The target is a winged helix-turn-helix transcriptional regulator from Erysipelotrichaceae, and the binder is an 89-residue minibinder.

Target sequence: MNLRLNQQDRIVYADGEALHLTKSECGILSVLMAHPDCVVSSEQIYREVFAQEPYACRGTIYVHVRHLRAKIEQDPDCPQHILMAWGKGYLYHP

Starting binder sequence, the first parent sequence: SNQELEDAISDLIVSVETIILLIGGPATKKLAKVLKKLIKDAIKQKKPDKGLLKEAKKLAKQIKGENPENDKLIEHAIKQAETILKMMQ

Structure prediction before any mutation:
């Protein structure tokens, strides 16, 4: 696995670099890493991370994932770890 | 705390980008501009400008009423901006 998450300190280790995550970014990555290679819907991610009724959840999660990919993916336009399952949600691939 | 302010700023950035993505239009672009200036000032730790929040609320009224989900997103962004200004006092 190329990614290691320290959820307490909100630090992800990606390609030998320690990167600080916001609360939301850490929450999203944590949810996805708990179920490797399993699709988690934007609605479910929203509920688990924000503990609120979802609204505009696909767009909101899309933008958060874009920011997260910019931090942890070698090429955010060709992600290797945080993958979109079109029309279904996102998954973490080790 | 500084971490709470950074988290709040990050979440408002996402809300602004989501508003642009989902709603669009000239009034939305103006609202996004005002909120982006509030964000920029917050990142630089400048004195809070309540005038920006007033303008954002005014622009939000011009947009709301057509789509309840969009209205909730805009209301949330305004509350996020209010929270940021309170943290900076």
């Amino acid at each position: 696995m190329n990614l290691r998450l320290n959820q307490q300190d909100r630090i992800v280790y990606a390609d030998g670099e320690a990167l600080h995550l916001t609360k939301s970014e850490c929450g999203i990555l944590s949810v996805l890493m708990a179920h490797p290679d399993c699709v988690v819907s934007s609605e479910q991610i929203y509920r688990e991370v924000f503990a609120q009724e979802p609204y505009a959840c696909r767009g909101t999660i899309y933008v958060h994932v874009r920011h997260l990919r910019a931090k942890i993916e070698q090429d955010p336009d060709c992600p290797q770890h945080i993958l979109m399952a079109w029309g279904k949600g996102y998954l973490y691939h080790p | 705390s500084n971490q709470e302010l950074e988290d709040a700023i990050s979440d408002l950035i996402v809300s602004v980008e989501t508003i642009i993505l989902l709603i669009g239009g000239p009034a939305t672009k103006k609202l996004a501009k005002v909120l982006k200036k509030l964000i920029k000032d917050a990142i630089k730790q400048k004195k809070p400008d309540k005038g920006l929040l007033k303008e954002a609320k005014k622009l939000a009224k011009q947009i709301k009423g057509e789509n309840p989900e969009n209205d909730k997103l805009i209301e949330h962004a305004i509350k996020q901006a209010e929270t940021i200004l309170k943290m900076m006092q």

The structures and the binding outcomes described here are all computed; none has been measured.

## Trial 1: helix 4

The edit is E69->L + L73->W + H76->F, all on the binder's helix 4. In the parent sequence, E69 lies against the target's Y55 and A56 and hydrogen-bonds to the backbone of A56. L73 only grazes the same two residues, while H76 stacks against Y55 and hydrogen-bonds to it.

The modelled interface deteriorates, and the parent sequence is retained. The model finds no dependable placement for the edited binder, so its new contacts cannot be read. One likely factor is that phenylalanine's side chain cannot replace the hydrogen bond from H76.

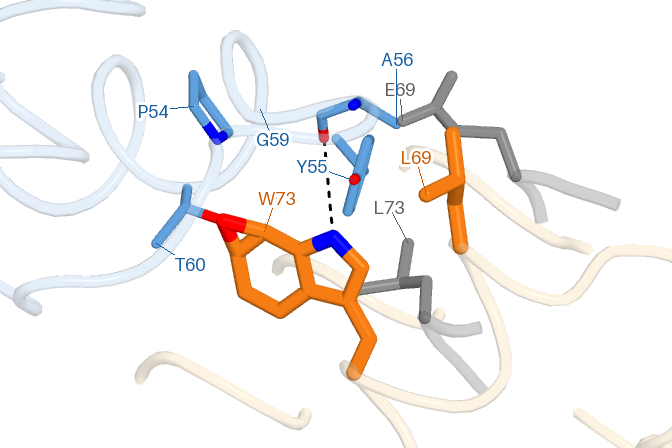
Binder edits E69->L and L73->W, with the old side chains in gray, the new ones in orange and target residues including Y55, A56 and G59 in blue. Each close-up shows one of several predicted models, with close polar atoms joined by dashes; only those that persist from model to model count as bonds in the text.

## Trial 2: both contact helices

The edit is D7->N + E17->D on helix 1, plus L73->F on helix 4. D7 forms a salt bridge with the target's R10 and hydrogen-bonds to the backbone of K23. E17 rests on V63, pairs with R66 in a second salt bridge and hydrogen-bonds to H67. L73 has slight contact with Y55 and A56.

The edited sequence underperforms its parent in silico, so the parent stays. No trustworthy set of new contacts emerges. Asparagine is close to aspartate in size but carries no charge, which probably costs the attraction to R10.

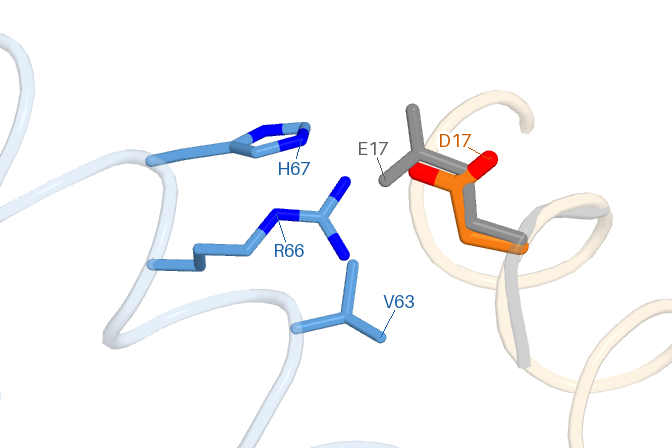
Binder edit E17->D laid onto the earlier design's pose, near the target's V63, R66 and H67.

## Trial 3: one position on each helix

The edit is V14->Y + K72->F. On helix 1, V14 sits against the target's V63 and H64; on helix 4, K72 lies along Y55. Both positions receive an aromatic ring.

The outcome is a deterioration of the modelled interface, and the parent sequence carries on unchanged. The prediction leaves the edited binder without a settled position. Tyrosine is much larger than valine, so crowding at position 14 may contribute, though the two changes cannot be separated.

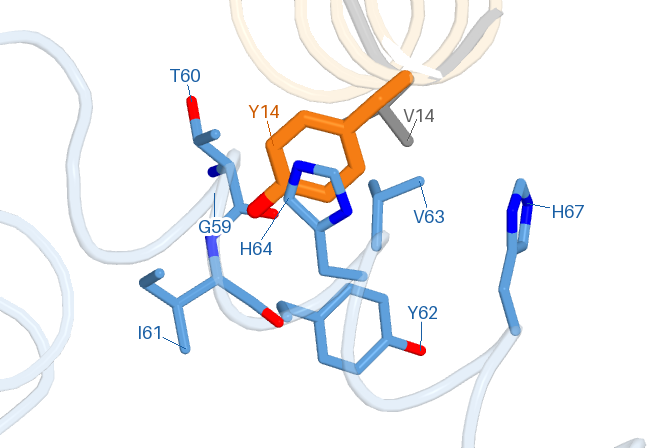
Binder edit V14->Y laid onto the earlier design's pose, with target residues including Y62, V63 and H64.

## Trial 4: an acid on each helix

The edit is D7->T + E69->H. It replaces the helix 1 aspartate that pairs with the target's R10 and hydrogen-bonds to the backbone of K23. It also replaces the helix 4 glutamate that touches Y55 and A56 and hydrogen-bonds to the backbone of A56.

In silico, the edited sequence underperforms, and it is not carried forward. Its contacts remain undefined. Threonine is uncharged and cannot form the salt bridge with R10, a plausible part of the loss.

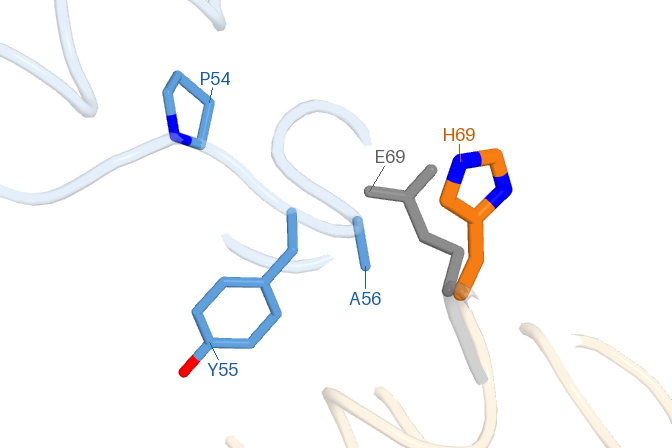
Binder edit E69->H laid onto the earlier design's pose, beside the target's P54, Y55 and A56.

## Trial 5: the second half of helix 1

The edit is E17->K + T18->V + L22->V. E17 contacts V63, R66 and H67 of the target, with its salt bridge going to R66. T18 rests on G59, and L22 on A56.

The parent sequence survives, because the modelled interface deteriorates. Where the new side chains would settle is unclear. Lysine at position 17 would bring a positive charge towards the positive R66, so repulsion is a reasonable inference; the contributions of the two valines remain unknown.

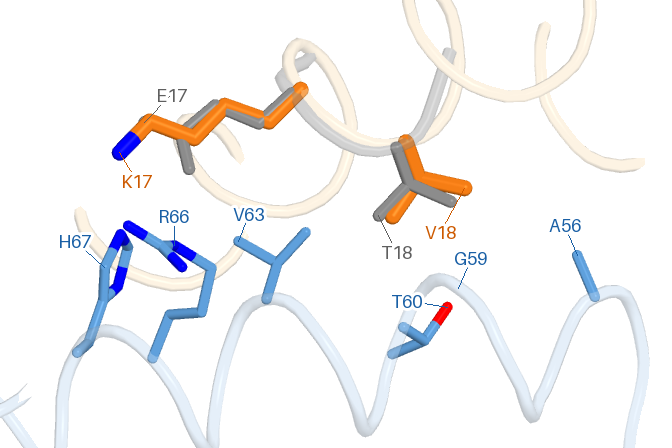
Binder edits E17->K and T18->V, with target residues including G59, V63 and R66.

## Trial 6: positions 17 and 69

The edit is E17->K + E69->L. The first glutamate, on helix 1, holds the salt bridge with the target's R66, the hydrogen bond to H67 and the contact with V63. The second, on helix 4, touches Y55 and A56 and hydrogen-bonds to the backbone of A56.

Again the edited sequence underperforms in silico, leaving the parent in place. The model offers no firm arrangement from which to read contacts. The charge reversal opposite R66 probably hurts, but the loss of E69 could matter as well.

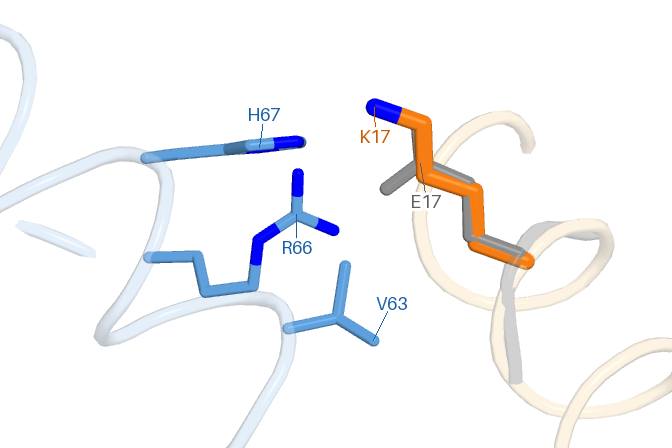
Binder edit E17->K near the target's V63, R66 and H67.

## Trial 7: neighbours on helix 4

The edit is K72->L + L73->P. K72 packs along the target's Y55, while its neighbour L73 makes only light contact with Y55 and A56.

The modelled interface deteriorates, and the edit is dropped. The edited binder has no reliably predicted pose. Proline fits poorly within a helix, so a disturbed helix 4 is a likely cause, although the loss of lysine's charge cannot be excluded.

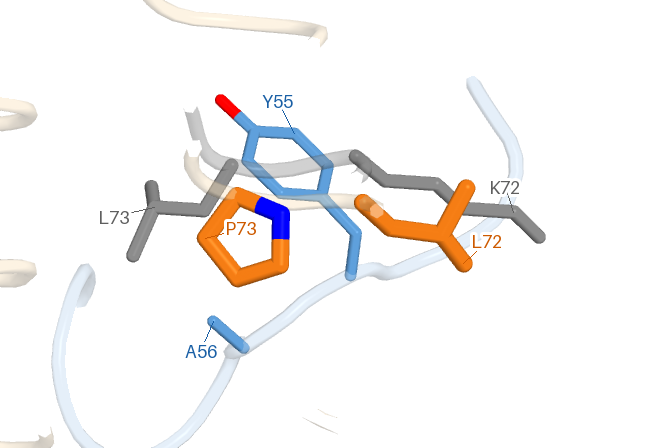
Binder edits K72->L and L73->P, beside the target's Y55 and A56.

## Trial 8: three acids on helix 1

The edit is D7->S + D11->S + E17->K. D7 pairs with the target's R10 and hydrogen-bonds to the backbone of K23, D11 hydrogen-bonds to S24, and E17 pairs with R66 while also touching V63 and H67.

This sequence underperforms its parent in silico, and the parent is kept. The model cannot place it with confidence. Two negative charges disappear and a third is reversed, which plausibly weakens the attraction to R10 and R66.

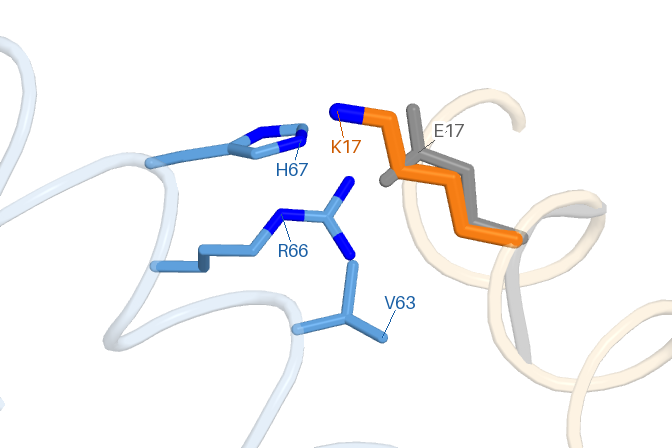
Binder edit E17->K laid onto the earlier design's pose, with the target's V63, R66 and H67.

## Trial 9: positions 12, 69 and 76

The edit is L12->F + E69->D + H76->Q. L12, on helix 1, has no steady contact with the target. On helix 4, E69 touches Y55 and A56 and hydrogen-bonds to the backbone of A56, while H76 packs on Y55 and hydrogen-bonds to it.

The modelled interface improves by a large margin, and the edited sequence becomes the new parent. Q76 keeps both the packing and the hydrogen bond to Y55. D69 retains only a slight touch on Y55 and A56, and F12 still has no steady target contact. These contacts do not explain so large a gain, nor do they show which change brings it.

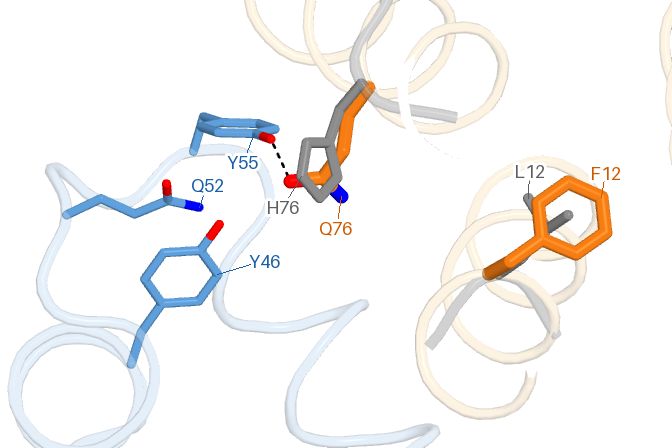
Binder edits L12->F and H76->Q, with the target's Y46, Q52 and Y55.

## Trial 10: the middle of helix 1

The edit is D11->A + T18->I + L22->I. In the current parent, D11 hydrogen-bonds to the target's S24, T18 lies against G59 and T60, and L22 lies against G59.

The modelled interface deteriorates sharply, and the parent sequence stands. No stable picture of the new contacts is available. Alanine's side chain cannot hydrogen-bond to S24, which may explain part of the fall; the two isoleucines are not tested apart from it.

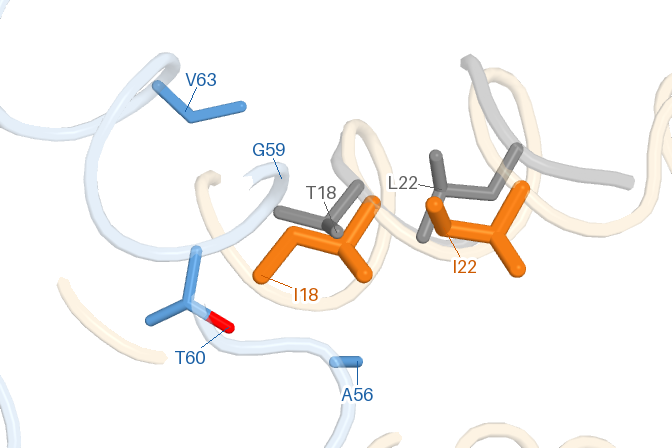
Binder edits T18->I and L22->I, with the target's A56, G59, T60 and V63.

## Trial 11: positions 3 and 43

The edit is Q3->L + I43->K. Q3, near the start of helix 1, packs on the target's R10. I43, on helix 2, has no steady contact with the target.

The edited sequence outperforms its parent in silico and replaces it. L3 now has only a light touch on R10 and H20, and K43 remains without steady contact. The visible contacts therefore do not account for the improvement, and either change could be responsible.

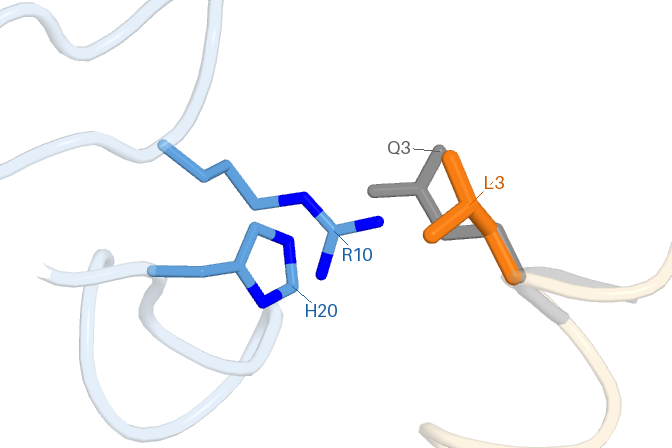
Binder edit Q3->L, near the target's R10 and H20.

## Trial 12: positions 3 and 17

The edit is L3->Y + E17->V, both on helix 1. L3 brushes the target's R10 and H20. E17 still rests on V63, pairs with R66 and hydrogen-bonds to H67.

By a wide margin, the edited sequence underperforms in silico, and the parent is unchanged. Its position on the target is left unresolved. Valine has no charge with which to hold R66, a probable contributor alongside whatever the larger residue at position 3 does.

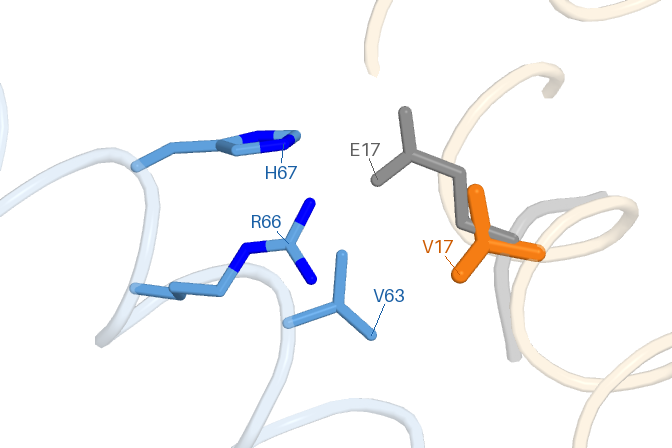
Binder edit E17->V, with the target's V63, R66 and H67.

## Trial 13: helices 2 and 3

The edit is K30->N + G51->K. K30 lies on helix 2 and G51 on helix 3, and neither has a steady contact with the target.

The modelled interface is essentially unchanged, so the parent sequence is retained. N30 and K51 also lack steady target contacts. The neutral outcome is consistent with both positions lying away from the interface.

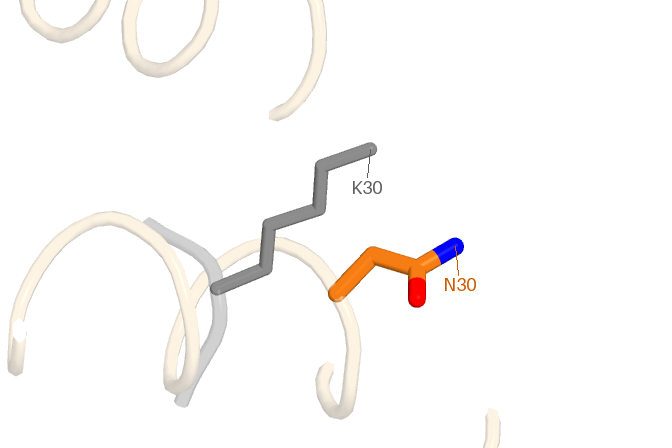
Binder edit K30->N, with no target residue close enough to be drawn.

## Trial 14: positions 13, 14 and 76

The edit is I13->Y + V14->Q on helix 1, plus Q76->Y on helix 4. I13 lightly touches the target's H67, V14 packs on V63 and H64, and Q76 packs on Y55 and hydrogen-bonds to it.

The result is a severe deterioration of the modelled interface, and the parent remains. The new side chains have no well-defined partners. Glutamine is larger and more polar than valine, so it may suit the contact with V63 poorly, but the two tyrosines may share the blame.

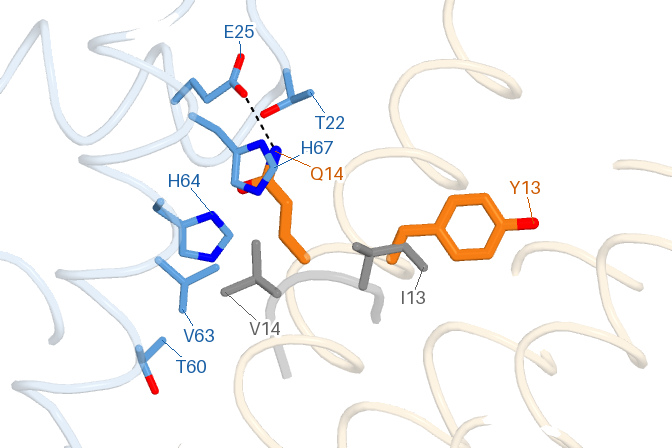
Binder edits I13->Y and V14->Q, with target residues including V63, H64 and H67.

## Trial 15: three leucine and acid swaps

The edit is L3->E + D7->L + E17->L, all on helix 1. L3 lightly touches the target's R10 and H20. D7 pairs with R10, packs on K23 and hydrogen-bonds to its backbone, while E17 contacts V63, R66 and H67.

The edited sequence falls far behind in silico, and the parent is kept. The prediction gives it no clear footing on the target. Leucine at positions 7 and 17 removes the charges facing R10 and R66, a likely cause that the new acid at position 3 evidently does not offset.

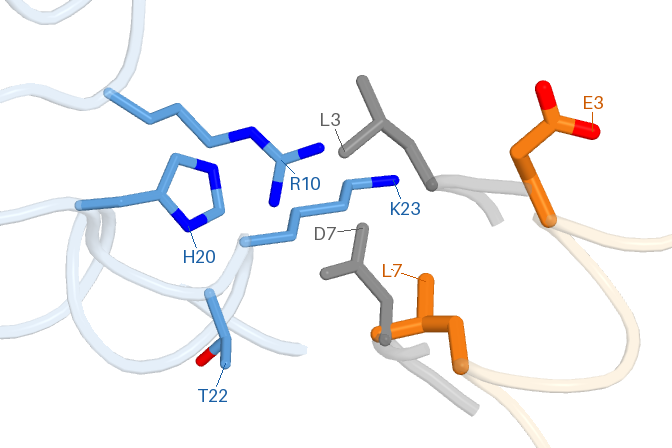
Binder edits L3->E and D7->L laid onto the earlier design's pose, with the target's R10, H20, T22 and K23.

## Trial 16: positions 7, 17 and 73

The edit is D7->Y + E17->D + L73->A. D7 and E17 hold the salt bridges to the target's R10 and R66, along with their contacts to K23, V63 and H67. L73, on helix 4, lightly touches Y55, A56 and T60.

The modelled interface deteriorates greatly, and the edit is not adopted. New contacts cannot be assigned. Tyrosine lacks the negative charge that pairs with R10, while aspartate at 17 keeps its charge on a shorter side chain; either could contribute.

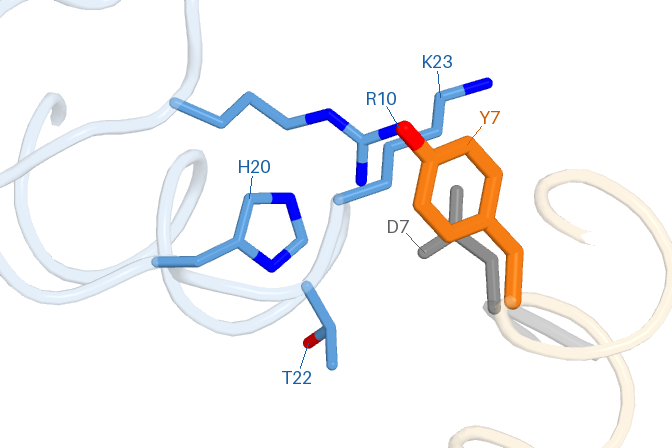
Binder edit D7->Y laid onto the earlier design's pose, with the target's R10, H20, T22 and K23.

## The final sequence

The overall best is the parent sequence established in trial 11. It carries L12->F + E69->D + H76->Q + Q3->L + I43->K, and is predicted to be far better than the starting sequence.

Final binder sequence: SNLELEDAISDFIVSVETIILLIGGPATKKLAKVLKKLIKDAKKQKKPDKGLLKEAKKLAKQIKGENPDNDKLIEQAIKQAETILKMMQ

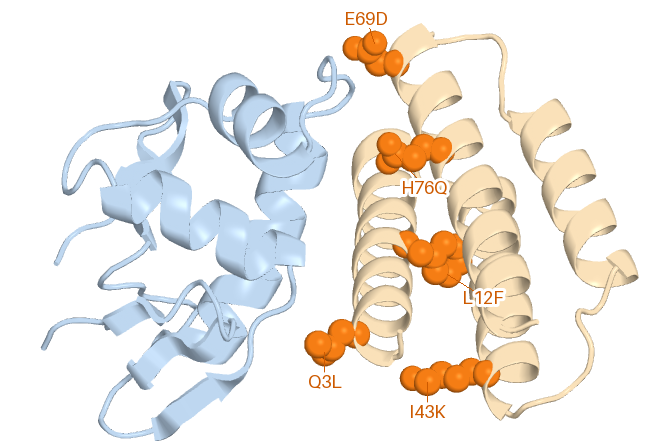
The whole final complex, with the target in pale blue, the binder in pale orange and the side chains that differ from the start as orange spheres.

## What this target asks of a binder

The predictions favor a helix 1 that presents acids to the target's basic residues. Position 7 calls for aspartate, facing R10 and K23: every replacement tried there accompanies a decline. Position 17 calls for glutamate, facing R66 and H67; lysine, valine, leucine and even the shorter aspartate all appear in losing edits. Aspartate at 11, bonded to S24, is also best kept.

Between these acids, the predictions favor small or modest side chains: valine at 14 against V63 and H64, and threonine at 18 against G59 and T60. Leucine at 22 also fares better than the edits containing valine or isoleucine there. S10 on T22 and L21 on Y62 complete this face, but neither is tested.

On helix 4, the target's Y55 is the main partner. Lysine at 72 and a side chain at 76 that both packs and hydrogen-bonds, as glutamine does, are the favored choices. An acid at 69 appears in every successful parent, and leucine at 73 is safer than the replacements tried.

The things to avoid are lost or reversed charge opposite R10 and R66, bulk at position 14, and proline within helix 4. Every trial combines edits, so these remain leanings rather than isolated effects. The gains that include L12->F and I43->K, neither in steady contact with the target, also show that visible contacts do not explain everything.